# Walking a nanobody through changes against alanine racemase

The target is alanine racemase from Faecalibacterium, possibly only one domain of it, and the binder is a nanobody.

Target sequence: MGSVLQVIGIMPLKKNVPHPRTADWKLKTCPECGRECWYQTNNAKLVLRVNPDMKFVCSECALKAGRN

Starting binder sequence, the first baseline: QVQLVESGGGLVQAGGSLRLSCAASGRTLSSYSFGWFRQAPGKEREFVAAILPSGGGAYYADSVKGRFTISRDNAKNTVYLQMNSLKPEDTAVYYCAAIEFSGLSENFGTVKYYWGQGTQVTVSS

A model of the two together, with the target as the first chain:
Amino acid sequence: MGSVLQVIGIMPLKKNVPHPRTADWKLKTCPECGRECWYQTNNAKLVLRVNPDMKFVCSECALKAGRN
Amino acid sequence: QVQLVESGGGLVQAGGSLRLSCAASGRTLSSYSFGWFRQAPGKEREFVAAILPSGGGAYYADSVKGRFTISRDNAKNTVYLQMNSLKPEDTAVYYCAAIEFSGLSENFGTVKYYWGQGTQVTVSS
């Protein structure tokens, strides 16, 4: 049996990317840790079109969020 | 795309040690993070340890800090979990995960987990 794929969405922490690159970047809080992140609304639309229930967390929380 | 095989589990007395191995194959994995997770009967899978690509360091759950050490050998595409001072509470199926970050723009995107089959660790008193 090979590996089982699990996918979650990630957002960069504001502390790591202090300035938005485009106007569609909105501040959002990570639902797991509460830190400020950049939510890229145009890119999120693409992800949500394929996976409407996709949750987004910060990159650090994504490292620890593995579940079946 | 990514295949993981855990080994090294077994039965061990409390206070003993085990070393788990996770052999990874399929693609160049030097840029992946790797993690160990565990699941005891009737409980949710929980985080144990993770190791970032070179220079990024390692992270541990509070319950295992000081007793467990995660390491990787990129030449062998293998991740290890050294478990010392084992307790009955450590009894679980231990899973290796390869963690791929796929950013669309400035690290906005998705994280993919590739899971192994698990290896049983049983710690008897």

Every structure and every binding outcome below comes from computation; nothing was measured.

## 1. G109I

If the binder undergoes the swap G109I, its complex with the target is predicted to form less readily. Position 109 lies in CDR3, the longest of the binding loops. Glycine has no side chain, while isoleucine brings a bulky, greasy one. The baseline's pose is too uncertain to say what G109 touches, and the same holds for I109, so the contacts offer no explanation. The baseline stays as it was.

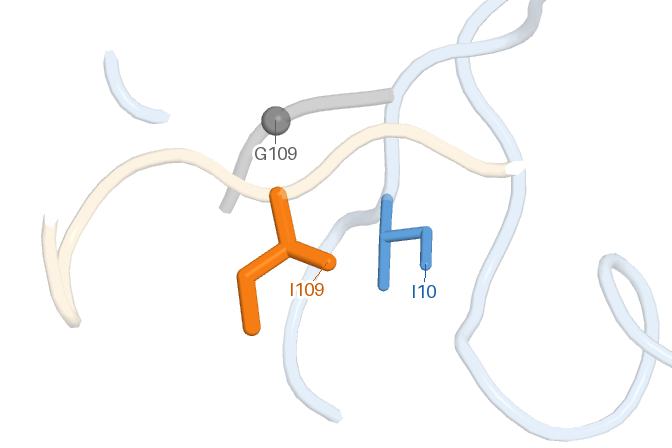
G109I in close-up, with the old side chain in gray, the new one in orange and the target's I10 in blue. These views use one predicted model apiece and draw its polar contacts as dashes; the discussion ignores those that don't recur across predictions.

## 2. F108Y

Against the baseline, F108Y is predicted to leave the binder unchanged in strength. This CDR3 swap keeps the aromatic ring and adds a hydroxyl group, a small polar addition. Neither version has a pose firm enough to assign contacts. One cautious reading is that the shared ring matters more here than the extra hydroxyl. F108 is kept.

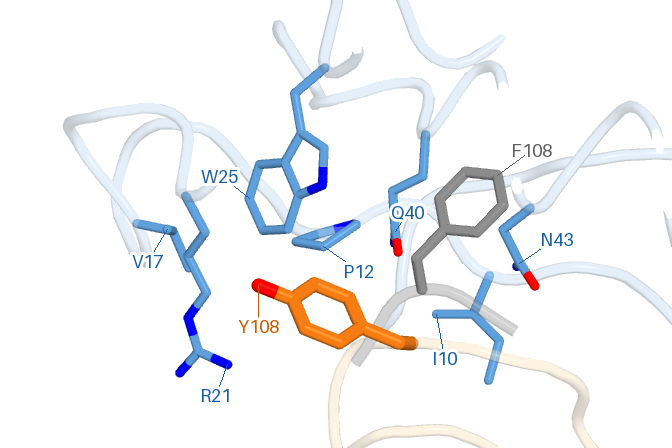
F108Y in close-up, with target residues including I10, Q40 and N43.

## 3. A50S

Summary for A50S: a predicted setback. Position 50 is in CDR2, and the swap trades a methyl group for a slightly larger, polar side chain. No trustworthy contacts can be read for A50 or S50, so the cause stays open. The added polarity may be unwelcome, but nothing in the modelled interface confirms it. The baseline keeps A50.

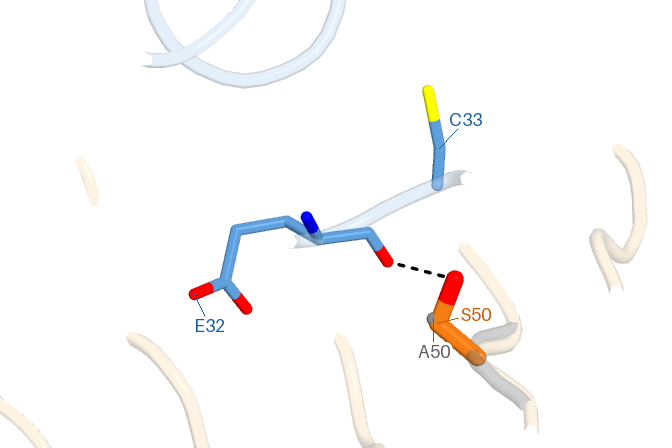
A50S in close-up, the old binder laid onto the new pose, with the target's E32 and C33.

## 4. Y59V

If the binder undergoes Y59V, its complex with the target is expected to form less readily. Y59, also in CDR2, has a large aromatic side chain with a polar tip; valine is greasy but much smaller and has neither feature. The models do not settle what either residue touches. Lost size or aromaticity could be to blame, though this swap cannot separate the two. Y59 stays.

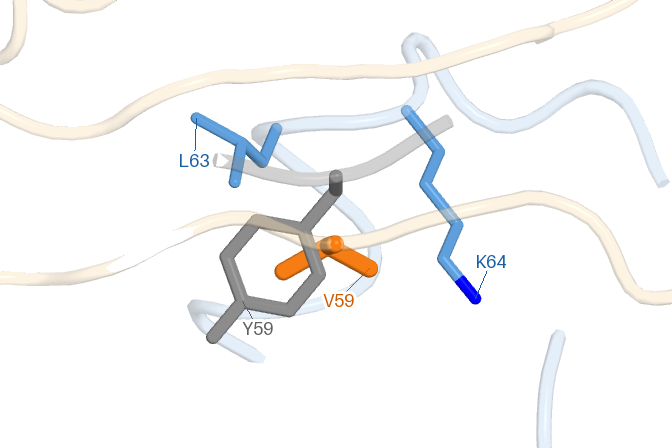
Y59V in close-up, with the target's L63 and K64.

## 5. F101M

Against the baseline, F101M is predicted to give neither a better nor a poorer binder. The swap, in CDR3, replaces a flat aromatic ring with a flexible chain. Both are large and greasy, which may be why the change costs nothing. That is inference from chemistry alone, since no dependable contacts are available on either side of the swap. F101 is retained.

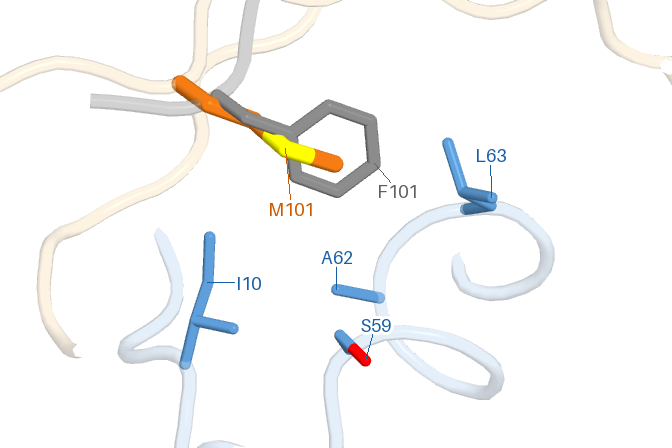
F101M in close-up, with the target's I10, S59, A62 and L63.

## 6. T110G

Summary for T110G: a setback, by prediction. This CDR3 swap strips away threonine's whole side chain, both its methyl and its hydroxyl group. The likely loss is whatever that side chain contributed, but the uncertain poses do not show what that was. T110 remains in the baseline.

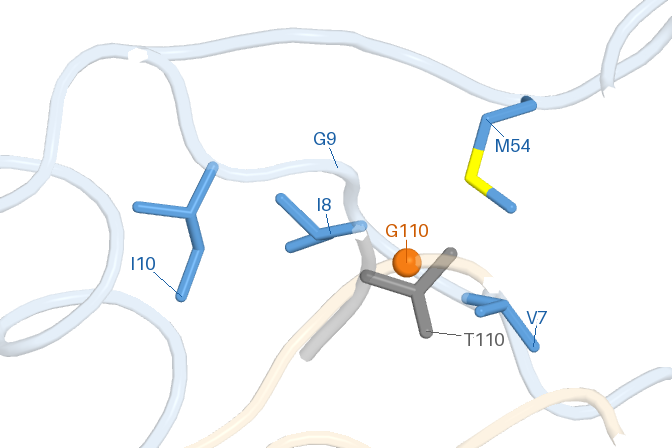
T110G in close-up, with target residues including V7, I8 and I10.

## 7. I99F

If the binder undergoes I99F, the complex is predicted to form less readily. Position 99 is near the start of CDR3. Both side chains are greasy, so the swap mainly tests shape and size: a branched chain against a larger, flat ring. The extra bulk may fit poorly, though neither pose is clear enough to check. I99 stays.

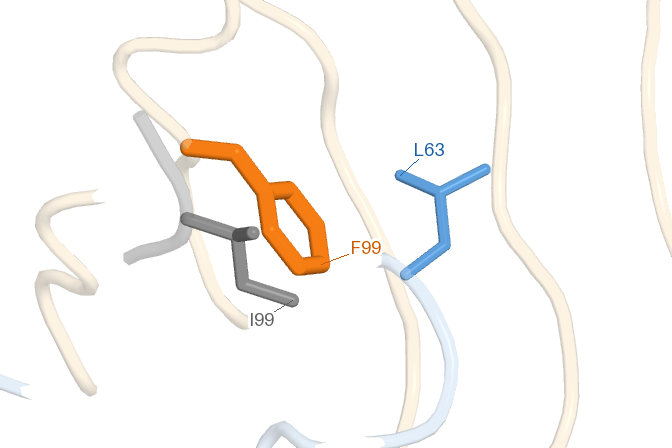
I99F in close-up, with the target's L63.

## 8. G109P

Against the baseline, G109P is predicted to leave a better binder. The swap returns to the CDR3 position where isoleucine was tried. Before it, no contact could be assigned to G109. Now P109 shares a backbone-backbone hydrogen bond with the target's I10 and packs against the same residue. Proline's ring stiffens the chain, which may help hold the loop in place; greasy bulk alone is a poor explanation, because isoleucine has that too. This design becomes the baseline, and P109 is carried forward.

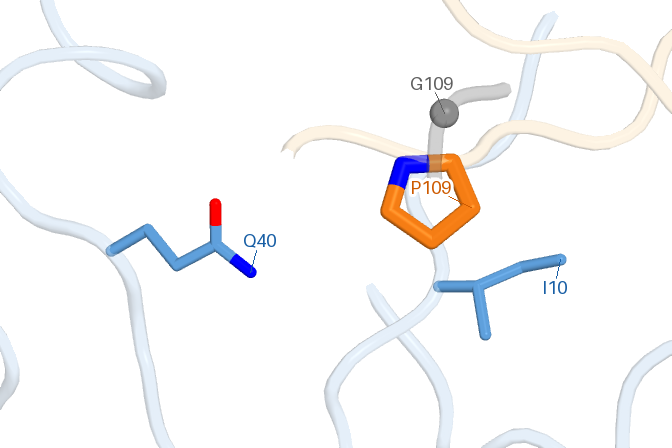
G109P in close-up, the old binder laid onto the new pose, with the target's I10 and Q40.

## 9. V111L

Summary for V111L: a large predicted setback. In the baseline, V111 in CDR3 forms a backbone-backbone hydrogen bond with the target's I8, and its side chain rests against I8 and I10. Leucine is just as greasy but slightly larger, and with it the model no longer gives a reliable contact here. The added size may be too much for this spot. V111 is kept.

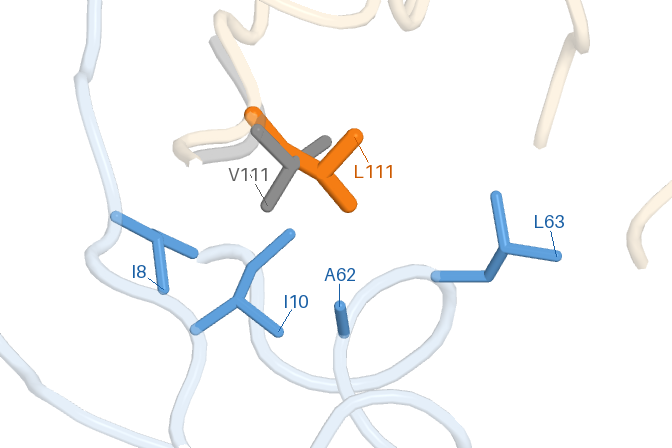
V111L in close-up, with the target's I8, I10, A62 and L63.

## 10. Y113R

If the binder undergoes Y113R, its complex with the target is predicted to form far less readily. Y113, late in CDR3, does several jobs. Its backbone hydrogen-bonds with the backbone of the target's Q6, its side chain packs on I8 and G66, and that side chain also hydrogen-bonds to the backbone of A62, L63 and A65. With R113, none of these can be assigned with confidence. Arginine replaces a neutral aromatic ring with a positively charged chain, a plausible source of the loss. Y113 stays.

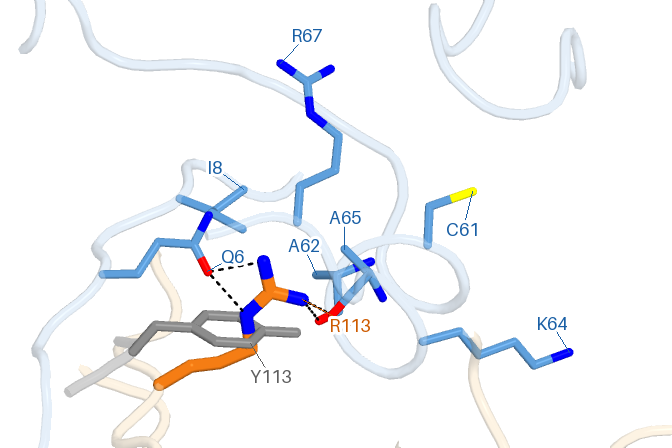
Y113R in close-up, with target residues including Q6, I8, A62 and A65.

## 11. Y113M

Against the baseline, Y113M is predicted to leave a much poorer binder. The starting contacts are those just described: pairing with Q6, packing on I8 and G66, and side-chain hydrogen bonds to the backbone of A62, L63 and A65. Methionine is uncharged and greasy, but it has no aromatic ring and no hydroxyl group. Once again the contacts cannot be placed reliably after the swap. Losing the ring is one explanation that would fit both replacements tried here. Y113 remains.

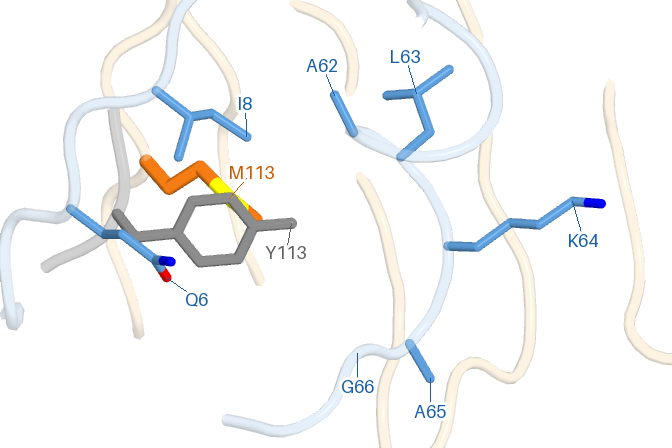
Y113M in close-up, with target residues including Q6, I8, A62 and L63.

## 12. N107H

Summary for N107H: a neutral change, as modelled. In the baseline, the backbone of N107 in CDR3 hydrogen-bonds to the target's Q40. H107 loses that bond and makes only slight contact with Q40 and N43. Meanwhile its neighbor F108 gains packing against I10, which may offset the loss. The baseline keeps N107.

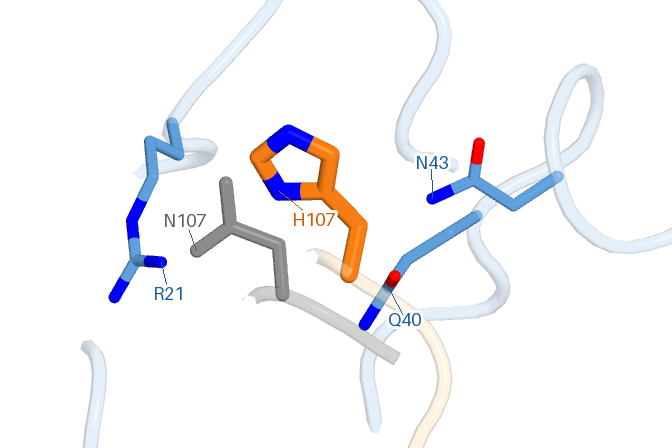
N107H in close-up, with the target's R21, Q40 and N43.

## 13. F108N

If the binder undergoes F108N, the complex is expected to form less readily. F108 packs on the target's N43, V47 and F56, two of them greasy. Asparagine is smaller and polar, with no ring to cover that surface, and its own contacts cannot be read with confidence. The loss of greasy, aromatic surface is the likely reason. F108 is kept.

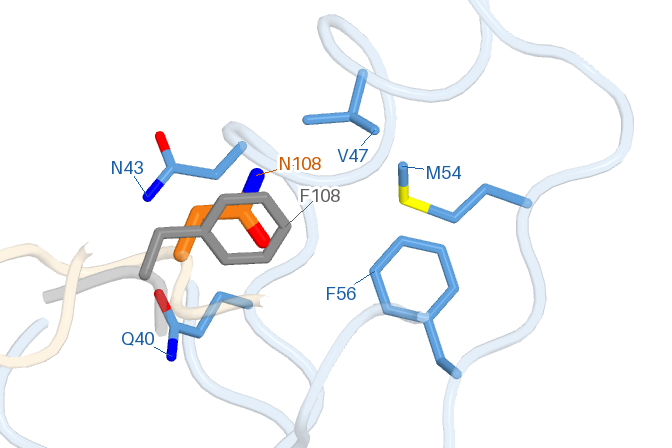
F108N in close-up, with target residues including N43, V47 and F56.

## 14. T110V

Against the baseline, T110V is predicted to leave a much better binder. T110 packs on the target's V7; V110 packs on both V7 and I8. Nearby, V111 gains packing on A62, while K112 loses its contact with V7. Valine is close to threonine in size but has a methyl group in place of the hydroxyl, so the gain probably reflects a greasier side chain against greasy neighbors. This design becomes the baseline, carrying both P109 and V110.

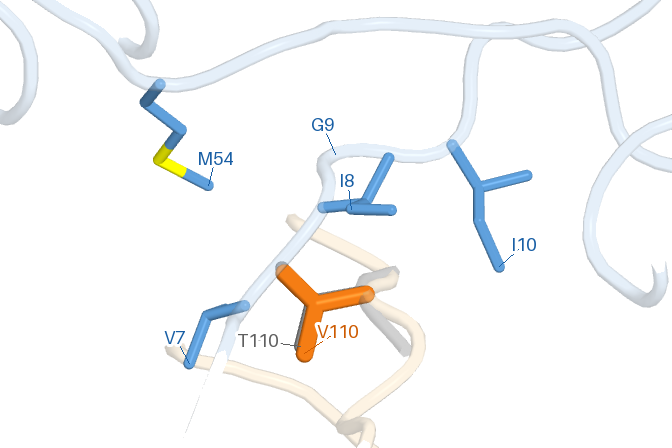
T110V in close-up, with target residues including V7, I8 and I10.

## 15. Y113R

Summary for Y113R on the new baseline: a large setback, again by prediction. This time the contacts can be followed. R113 keeps the backbone pairing with Q6, the packing on I8 and the side-chain hydrogen bonds to the backbone of A62, L63 and A65; its packing moves from G66 to A65. Elsewhere, A50 gains contact with L63, but F101 loses L63 and V111 loses I10. Since the local hydrogen bonds survive, their count does not explain the result. The missing ring may matter, along with the weakened packing around it. Y113 stays.

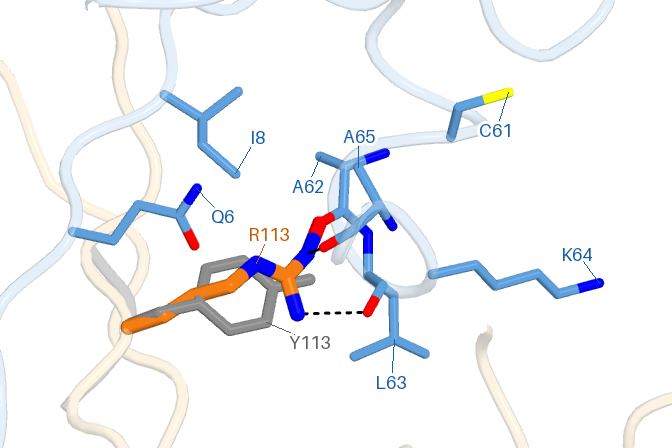
Y113R on the newer baseline in close-up, with target residues including Q6, I8, A62 and L63.

## 16. V111L

If the binder undergoes V111L on this baseline, its complex is predicted to form far less readily. L111 keeps the backbone-backbone hydrogen bond with I8 and the packing on I10 and A62, but its side chain no longer packs on I8. Further away, Y59 loses L63, and F101 loses both A62 and L63. The larger side chain may disturb its surroundings more than it harms its own contacts. V111 is retained.

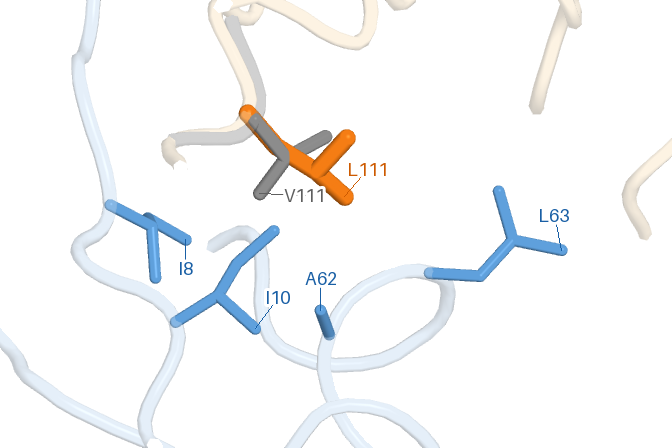
V111L on the newer baseline in close-up, with the target's I8, I10, A62 and L63.

## 17. A58T

Against the baseline, A58T is predicted to leave the binder unchanged in strength. A58, in CDR2, has no steady contact with the target, and neither does the larger, more polar T58. A position away from the interface would be expected to tolerate such a swap. A58 is kept.

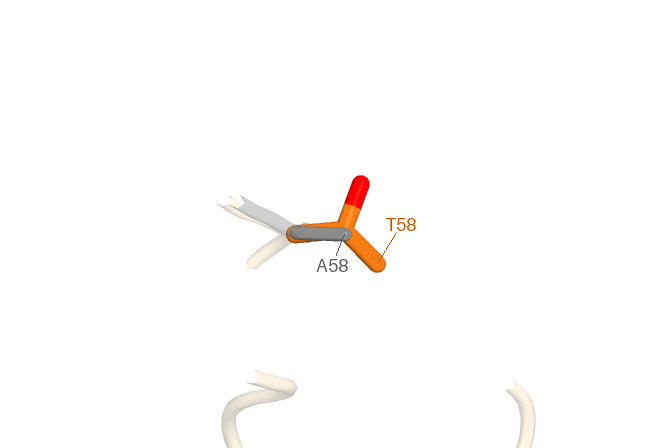
A58T in close-up, with no target residue near enough to be drawn.

## 18. I99S

Summary for I99S: a large setback, as predicted. I99 packs on the target's L63. Serine is small and polar, and no dependable contact remains for it. Losing greasy surface beside a greasy leucine is the probable cause. The baseline keeps I99.

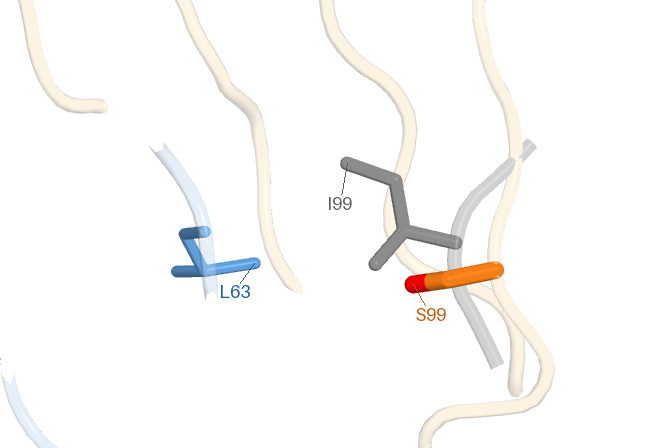
I99S in close-up, the variant laid onto the earlier design's pose, with the target's L63.

## The overall best

The best design is the one carrying G109P and T110V. It is predicted to bind far better than the start, through a modelled interface of moderate confidence.

Final binder sequence: QVQLVESGGGLVQAGGSLRLSCAASGRTLSSYSFGWFRQAPGKEREFVAAILPSGGGAYYADSVKGRFTISRDNAKNTVYLQMNSLKPEDTAVYYCAAIEFSGLSENFPVVKYYWGQGTQVTVSS

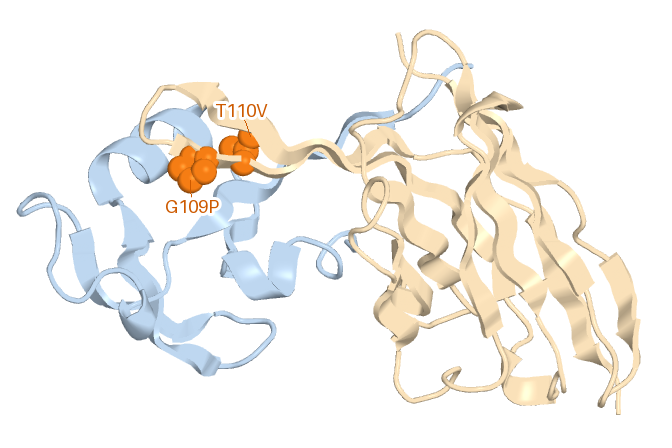
The whole final complex, with the target in pale blue, the binder in pale orange and the side chains that differ from the start as orange spheres.

## What this target wants from a binder

The predictions favor a CDR3 that lies along the target's strand from V4 to I10. P109, V111, Y113 and the framework residue W115 form backbone-backbone hydrogen bonds with I10, I8, Q6 and V4 in turn.

Along that stretch, side chains need to be greasy and well sized. Position 110 favors valine over threonine, and threonine over glycine, though the glycine was tried only before P109 was in place. Position 111 favors valine; leucine is predicted to be much worse on both baselines. Position 109 favors proline over glycine or isoleucine. The benefit of V110 was seen only with P109 present, so its value alone is unknown.

Y113 looks hardest to replace: arginine and methionine both do badly, and keeping the hydrogen bonds does not rescue arginine. Position 108 favors an aromatic ring, facing N43, V47 and F56. Around L63, position 99 favors isoleucine over phenylalanine or serine, and position 59 favors tyrosine over valine. Position 101 accepts phenylalanine or methionine, at least on the starting design.

What to avoid, then, is polar replacements at 99 and 108, charge at 113, and added bulk at 99 and 111. Alanine is also favored over serine at 50, for reasons the contacts leave unclear. Positions 58 and 107 tolerated the single swap tried at each, so they offer more freedom.